Researcher: How does an antibody grip a surface that mixes exposed aromatic rings and methionines with charged side chains and polar loops? The target is an S-layer homology domain-containing protein from Agathobaculum.

Target sequence: MKKKLLMRLAAAALAVGMCLSSAGASYFTDVSPNSWYYGAAMECASYGLMNGYDDGSFRPNANVTRAECAQILSNINPEWRAEIIYYDVDSSKWYRNVVSHYGTYMGGTYTDTKHTTPFGYREYFYPNRACTREDFVYGVGNVIGISTDNNYSYFDDWVSINPNYIDVINAMRMYGIVNGDGTGMHGKFNPKKTITRAEVAQILCNLIEVAEN

Starting antibody Fv: VH: DVQLQESGPSLVKPSQTLSLTCSVTGDSIRFGFWSWIRKFPGNRLEYMGYVYNKGETYYNPSLKSRISITRDTSKNQYYLDLNSVTTEDTATYYCANLDRGYWGQGTLVTVSA VL: DIVLTQSPATLSVTPGNSVSLSCRASQSIYYALHWYQQKSHESPRLLIKYASRLLSGIPSRFSGSGSGTDFTLSINSVETEDFGMYFCQQDGSDPITFGGGTKLEIK

Predicted starting complex, target first:
Amino acid sequence: MKKKLLMRLAAAALAVGMCLSSAGASYFTDVSPNSWYYGAAMECASYGLMNGYDDGSFRPNANVTRAECAQILSNINPEWRAEIIYYDVDSSKWYRNVVSHYGTYMGGTYTDTKHTTPFGYREYFYPNRACTREDFVYGVGNVIGISTDNNYSYFDDWVSINPNYIDVINAMRMYGIVNGDGTGMHGKFNPKKTITRAEVAQILCNLIEVAEN
Amino acid sequence: DVQLQESGPSLVKPSQTLSLTCSVTGDSIRFGFWSWIRKFPGNRLEYMGYVYNKGETYYNPSLKSRISITRDTSKNQYYLDLNSVTTEDTATYYCANLDRGYWGQGTLVTVSA
Amino acid sequence: DIVLTQSPATLSVTPGNSVSLSCRASQSIYYALHWYQQKSHESPRLLIKYASRLLSGIPSRFSGSGSGTDFTLSINSVETEDFGMYFCQQDGSDPITFGGGTKLEIK
Repeated sequence: MKKKLLMRLAAAALAVGMCLSSAGASYFTDVSPNSWYYGAAMECASYGLMNGYDDGSFRPNANVTRAECAQILSNINPEWRAEIIYYDVDSSKWYRNVVSHYGTYMGGTYTDTKHTTPFGYREYFYPNRACTREDFVYGVGNVIGISTDNNYSYFDDWVSINPNYIDVINAMRMYGIVNGDGTGMHGKFNPKKTITRAEVAQILCNLIEVAEN
Repeated sequence: DVQLQESGPSLVKPSQTLSLTCSVTGDSIRFGFWSWIRKFPGNRLEYMGYVYNKGETYYNPSLKSRISITRDTSKNQYYLDLNSVTTEDTATYYCANLDRGYWGQGTLVTVSA
Repeated sequence: DIVLTQSPATLSVTPGNSVSLSCRASQSIYYALHWYQQKSHESPRLLIKYASRLLSGIPSRFSGSGSGTDFTLSINSVETEDFGMYFCQQDGSDPITFGGGTKLEIK
């Protein structure tokens, strides 16, 4: 996760810088310097991992859709290896390609085995659904190839985490990429909560810090 | 092959500061909870505290302000300082990472005039 | 602080027989109970995390059970290499605390 992750983050920042060369994103109308997420919002914008909206807002308390999460995964690691055509993803949508390429990193998909096509079963992604914390964090861990060896760093509410995700989420905790709602070795992950833009920004900021140090 | 090794004096006089070093090989101390634990005569174990990511610390309240745990990530070492020791601080001191199940071999420190 | 009470203090067993070691917490720690083995002149060895999750590389004759306040480590068909000290440890509440240990010795 070391040098390769840092190179990917640096490449993403360069691409955004080329697109935003004249507009300093040094201010969001709805992000106070006193907010706990202020530094994270600014840093994610500077790296091009999360962008503000046309009205100058960041919308820190807004939920993030599953399609938006897939876009964020593509910003982290632009090297995709699989393509899935999802039945509920219209070819005209802005997220069509990113979901097809990054949906395999995310959980929360559904395969309808009662309906077949010439290309297999119908696959569902749910692009407009608000993303859960566990689905996003699992996706980040997968896209960065996080090592899960010898990791027993459990959140207090680990029994509520999808069993298929637990090893990745433990690793994300151990490296300090995801922290619970407590301090130190205590705190809940809240796996089923829908994730906010501020929470995404903080996780990405933590990821950058881990990659740089 | 992760290895933790304690080093430091085996004898400390009362009122002095006990200082120990944990040298870690095979893994980076930049991440995770890197702890100090001591075992008293009679086999009672006491958790002392940890150093965590970015140098954040936790100390057992039983040690109050006597304890300091620090790290040097460039040397991959972390340290215990225990101030104002008494004979009741005589113990075998272990460095450990409890999340990963890593323990050092332990070092006996005797506090005696 | 959460007190962990281990019983018995000493357990004498003939190899081949099975044993159970008890750890009782002074208040509920849910599943946050972990088991260690320490042989003479060796560092502690983590056996089980979260009451029942056996670590990779630990023999399947070891198992753990319980939740809340009452926890058990079981060794099915004790082998000569199993003799030594066994501790429970909790991290359900700060500070982390350890049990007093059970010495498993040859009969």

Modeller: It has to cover the greasy patches while giving buried polar groups partners. All structures and binding changes here are computed, not measured, and come from how a prediction model rates each variant's interface. Numbering is sequential along each chain, and residues not marked heavy or light are the target's.

Researcher: What do heavy F31Y and heavy Y52F do?

Modeller: Predicted binding is much weaker, with no reliable pose. In the starting design, heavy F31 rests against Y175 and V210, and heavy Y52 hydrogen-bonds to N179. One ring gains a hydroxyl and the other loses one, and their effects cannot be separated here.

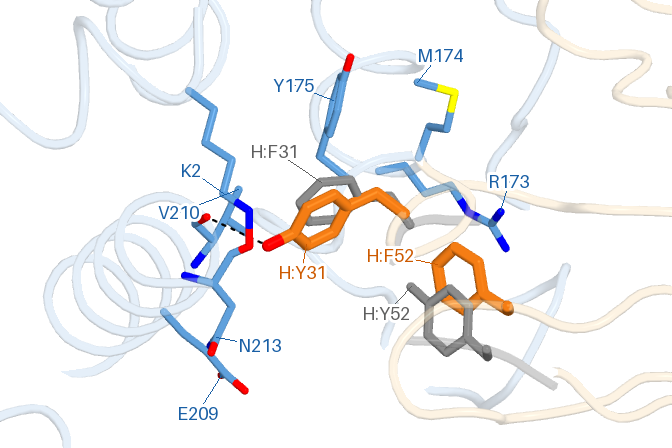
Heavy F31Y and Y52F near Y175, V210 and R173, with old side chains gray, new ones orange and target residues blue. Dashes in these pictures mark polar contacts in a single prediction; some don't hold up in repeat predictions, and the text doesn't count them.

Researcher: And heavy D99S, heavy R100N and light D91F?

Modeller: A predicted gain, making this the working design. Heavy S99 keeps the hydrogen bond to S153 and adds a backbone bond with Y152. Heavy N100 gives up the arginine's contact with M174. Light D91 only grazed H186, whereas phenylalanine lies against Y154 and W158, plausibly a better match for those rings. The pose also shifts, so credit is uncertain.

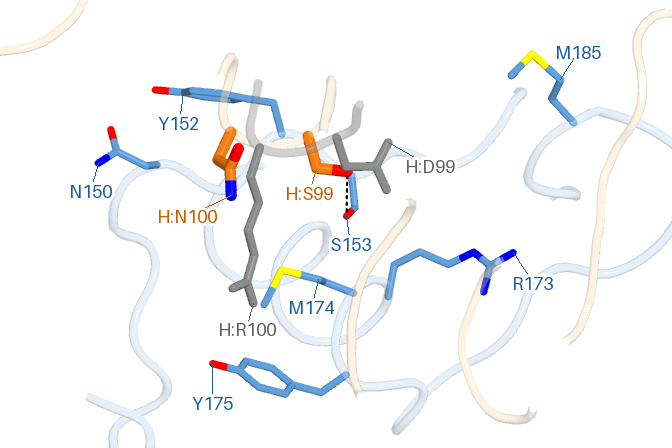
Heavy D99S and R100N with Y152, S153 and M174.

Researcher: What about heavy R30K, light R53K and light F91P?

Modeller: That is far inferior by the score, and no dependable pose emerges. Heavy R30 bonded to the N213 backbone, and light R53 formed a salt bridge with D167. Lysine keeps their charge with less reach, while proline removes the ring against Y154 and W158. Any of these could matter.

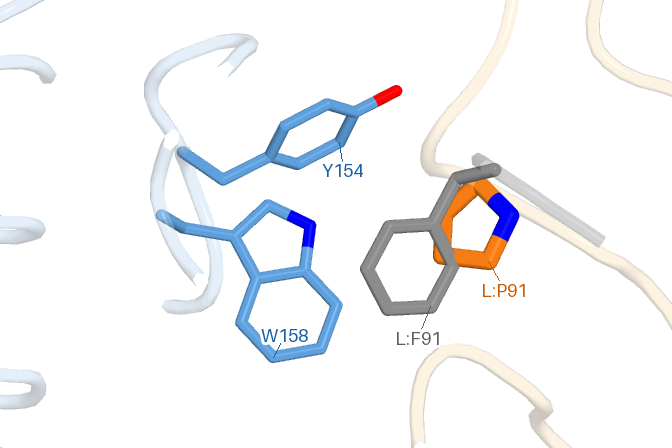
Light F91P overlaid on the earlier pose, beside Y154 and W158.

Researcher: Light S93G with light D94S?

Modeller: Predicted binding is stronger, and both edits carry forward. Light D94 sat near D156, two negative charges together. Serine keeps its hydrogen bond to the M185 backbone and probably relieves that repulsion. Light position 93 has no lasting contact either way, though glycine may loosen the loop.

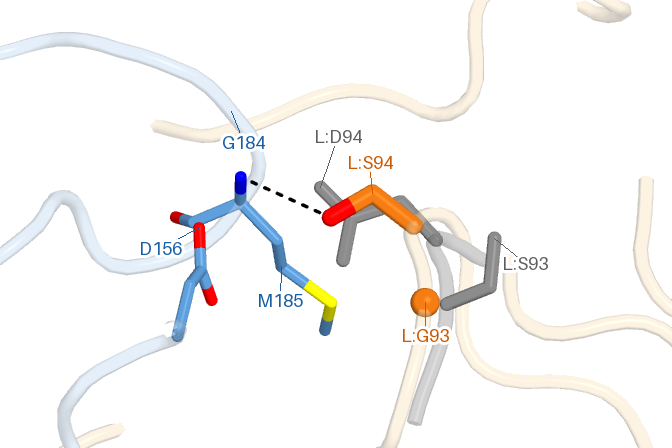
Light D94S and S93G near D156 and M185.

Researcher: How do light Y31A and light S94Y fare?

Modeller: They bring a predicted loss. Light Y94 leans on M185 but drops the serine's hydrogen bond, suggesting that bulk is a poor substitute there. Light position 31 only brushes W158 before and after, although losing its ring may contribute.

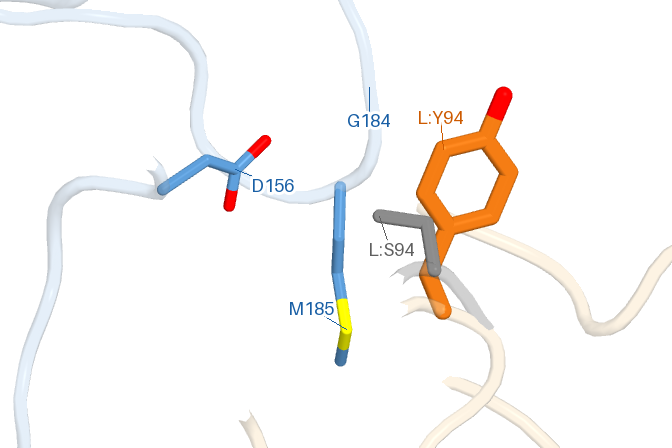
Light S94Y beside D156, G184 and M185.

Researcher: And heavy F33H with light Y50F?

Modeller: The predicted loss is large, leaving no trustworthy pose. Heavy F33 nestled among Y154, R173 and H186, where a smaller, more polar ring may fit poorly. Light Y50 touched W158 and hydrogen-bonded to N170, a bond phenylalanine cannot make.

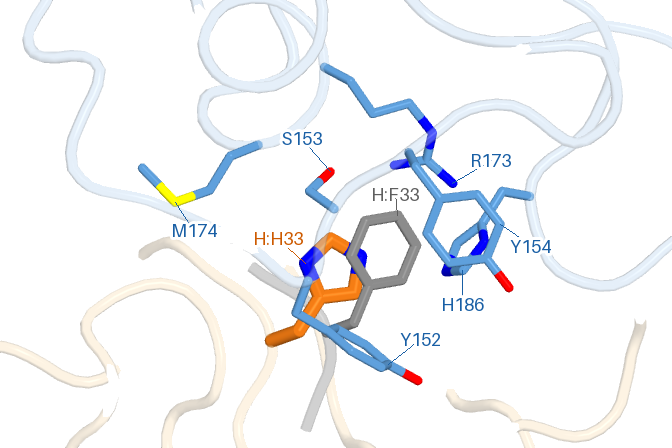
Heavy F33H with Y154, R173 and H186.

Researcher: What comes of heavy Y52F, heavy S99A and light Y30H?

Modeller: Predicted binding weakens. Heavy F52 still touches R173 but forfeits the hydrogen bonds to R173 and N179. Heavy A99 loses the serine's bonds to Y154 and the N151 backbone. Light H30 meets V159 as tyrosine did, so the two missing hydroxyls are the likelier cause.

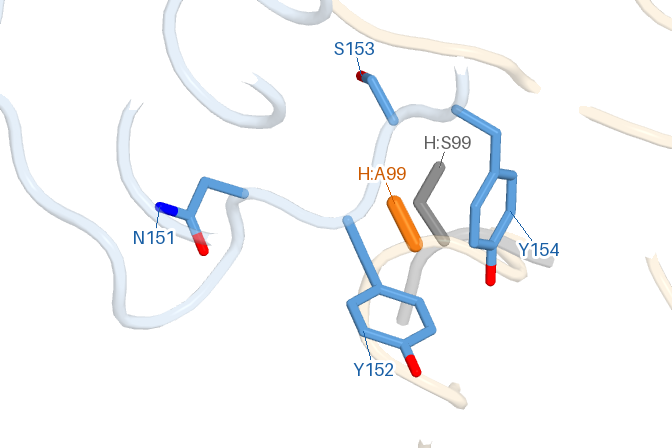
Heavy S99A beside N151, Y152 and Y154.

Researcher: Heavy Y58S and light R53Q?

Modeller: By the score that is much inferior, without a credible pose. Heavy Y58 covered G184 and M185, which serine is probably too small to do. Light R53 only skimmed D167 in the working design, but glutamine also removes a positive charge near that acid.

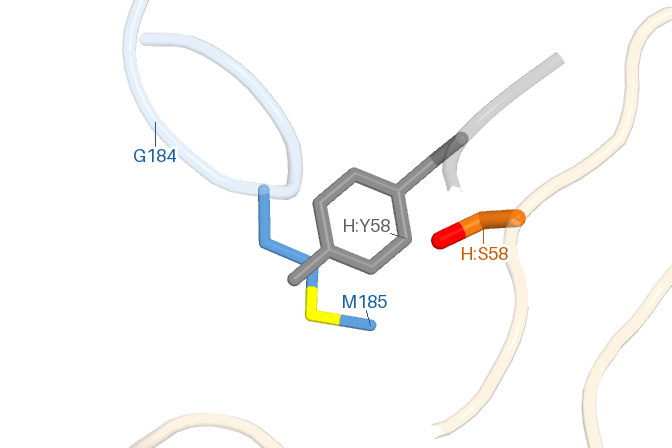
Heavy Y58S with G184 and M185.

Researcher: What about heavy F33P, light Y31F and light F91M?

Modeller: Predicted binding is far weaker, and the model cannot place the antibody with confidence. Two well-seated rings go: heavy F33 against Y154, R173 and H186, and light F91 against Y152 and W158. That seems costlier than removing the hydroxyl from light Y31, which hardly reaches W158.

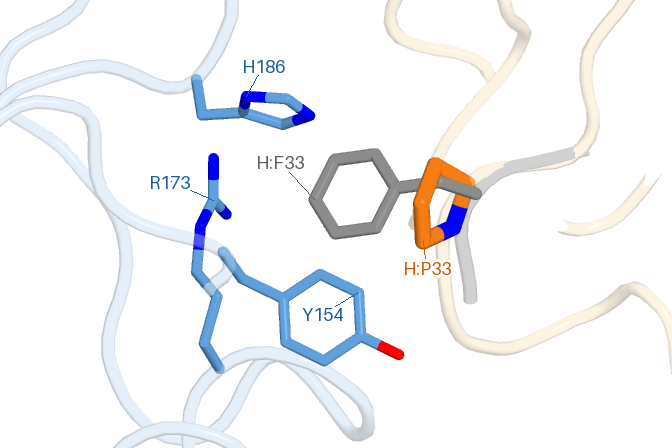
Heavy F33P overlaid on the earlier pose, with Y154, R173 and H186.

Researcher: And heavy L98I, heavy N100M and light I96M?

Modeller: These are inferior by the score. Heavy M100 contacts M174, leaving the polar D149 to N151 stretch that asparagine brushed. Heavy position 98 trades a faint touch on Y152 for one on N151, and light position 96 stays against M185. These contacts give no clear explanation.

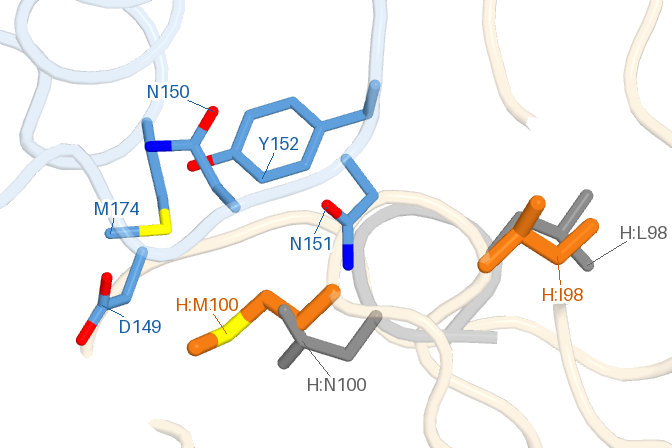
Heavy N100M and L98I with D149, N151, Y152 and M174.

Researcher: How about heavy R30W, heavy N53T and heavy Y58E?

Modeller: A large predicted loss follows, with no settled pose. Heavy R30 bonded to the N213 backbone, and heavy N53 to the backbone of M174 and Y175. Bulky tryptophan and shorter threonine may not reproduce those bonds, while glutamate puts a charge where heavy Y58 covered M185.

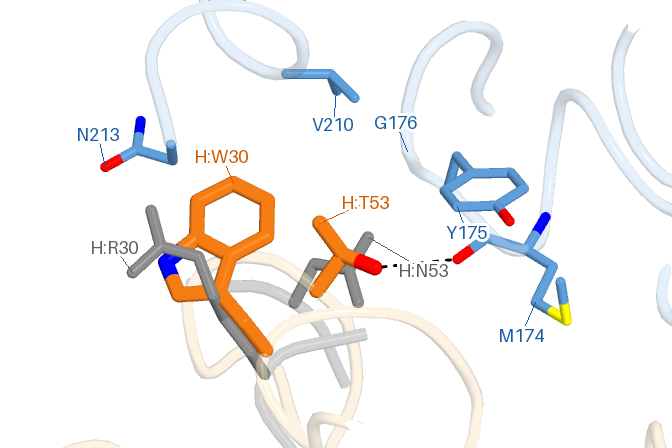
Heavy R30W and N53T near M174, Y175 and N213.

Researcher: Heavy F31Y, heavy G101D and light Y30H?

Modeller: This variant is superior by the score and becomes the working design. The edited positions keep their contacts: heavy Y31 with Y175 and V210, light H30 with V159, and heavy D101 faintly with N151. Elsewhere, light Q89 gains a hydrogen bond to Y152 and heavy R30 loses its bond to N213, so the benefit may be indirect. Heavy F31Y is tolerated here, which casts suspicion on heavy Y52F in the first variant.

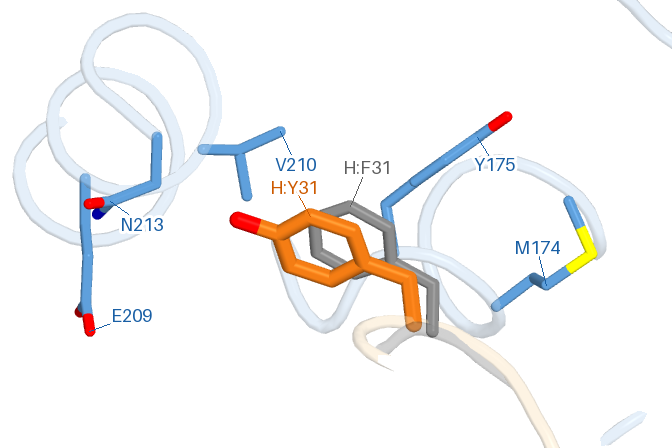
Heavy F31Y beside Y175 and V210.

Researcher: What do light A32G and light G92H do?

Modeller: They strengthen predicted binding, and both are kept. Light G92 had no lasting contact, but histidine lies against W158 and hydrogen-bonds to it. Light G32 retreats from the same tryptophan, perhaps making room. Meanwhile heavy Y50 moves from M185 to Y154 and H186, and heavy N100 bonds to the D149 backbone, while heavy S99 loses its bond to Y154.

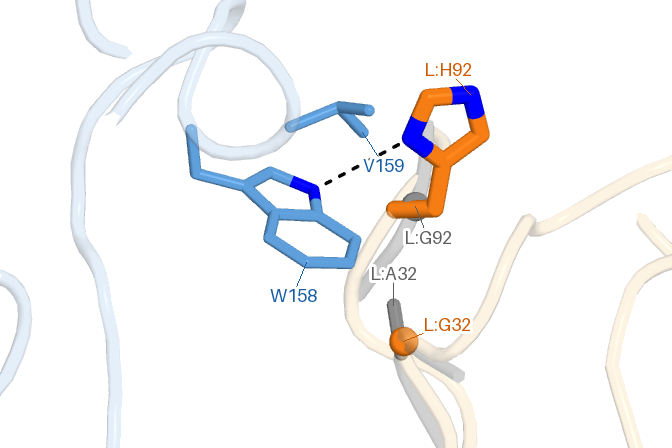
Light G92H and A32G with W158 and V159.

Researcher: And heavy Y52W with light G32N?

Modeller: Predicted binding becomes much weaker, and the pose is uncertain. Tryptophan is bulkier and lacks the hydroxyl that heavy Y52 offered R173 and N179. Asparagine may crowd the space beside W158, where both alanine and glycine fit.

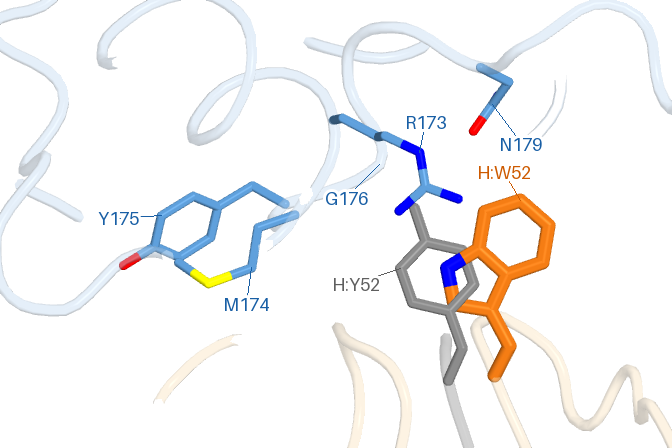
Heavy Y52W near R173 and N179.

Researcher: What about heavy R30I, light Y50F and light I96A?

Modeller: The result is a predicted loss. Light F50 stays against W158 and I166 and adds Y152, but loses the hydrogen bond to N170. Heavy I30 lets go of N213, and light A96 touches M185 instead of Y152. Backbone bonds to M174, D149 and N151 disappear elsewhere, so the cost may be spread out.

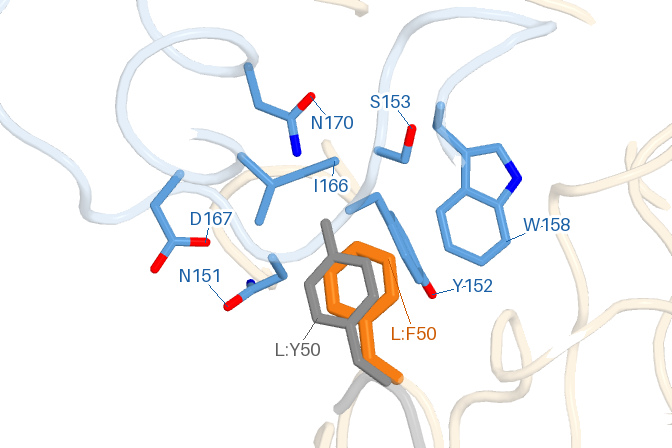
Light Y50F with Y152, W158, I166 and N170.

Researcher: Heavy Y31E and light G32P?

Modeller: The pair is far inferior by the score and yields no reliable pose. Heavy Y31 lay against K2, Y175 and V210. Glutamate swaps that ring for a charge on a largely greasy patch, and proline may distort the light loop beside W158.

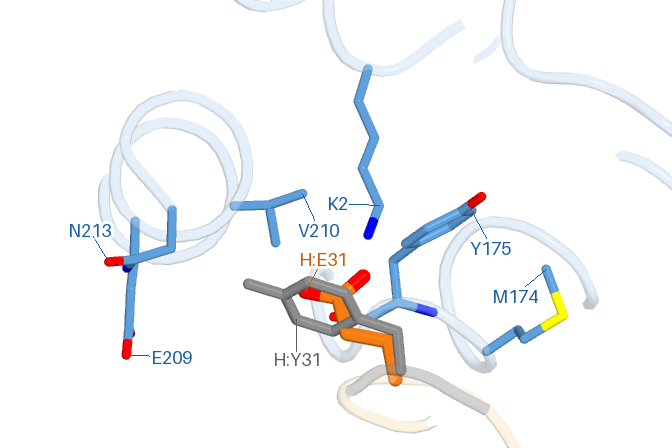
Heavy Y31E overlaid on the earlier pose, with K2, Y175 and V210.

Researcher: Which design comes out best overall?

Modeller: The one carrying heavy F31Y, D99S, R100N and G101D, and light Y30H, A32G, D91F, G92H, S93G and D94S. Its predicted binding is much stronger than the start's, with a confidently modelled interface.

Final sequence: VH: DVQLQESGPSLVKPSQTLSLTCSVTGDSIRYGFWSWIRKFPGNRLEYMGYVYNKGETYYNPSLKSRISITRDTSKNQYYLDLNSVTTEDTATYYCANLSNDYWGQGTLVTVSA VL: DIVLTQSPATLSVTPGNSVSLSCRASQSIHYGLHWYQQKSHESPRLLIKYASRLLSGIPSRFSGSGSGTDFTLSINSVETEDFGMYFCQQFHGSPITFGGGTKLEIK

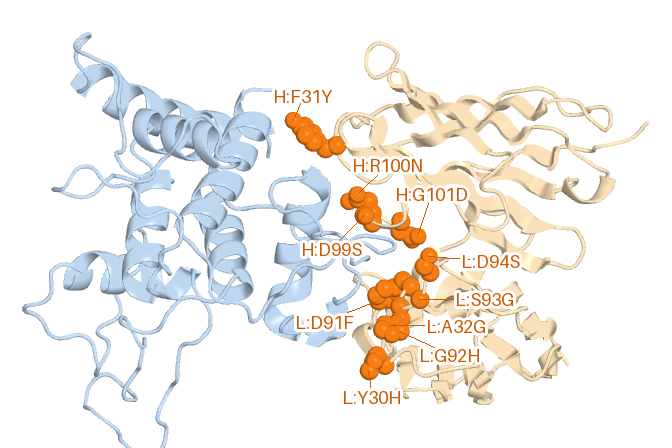
The final complex, with the target pale blue, the binder pale orange and side chains that differ from the start as orange spheres.

Researcher: What does this target want from a binder?

Modeller: The edits came in groups, so each preference is an inference. The predictions favor rings around Y152 and W158, from light F91, H92 and Y50, with a small residue at light 32. They also favor heavy F33 against Y154 and R173, an aromatic at heavy 31 against Y175 and V210, and heavy Y58 over M185.

Polar partners matter too: the heavy Y52 hydroxyl for R173 and N179, the light Y50 hydroxyl for N170, heavy N53 for the M174 and Y175 backbone, and small polar residues at heavy 99 and 100 along D149 to N151. Light R53 and heavy K54 pair with D167 and E209, and heavy R30 reaches N213. The predictions favor serine at light 94, and disfavor an acid there near D156, stripping bonded hydroxyls, and replacing well-seated rings with proline or charged side chains.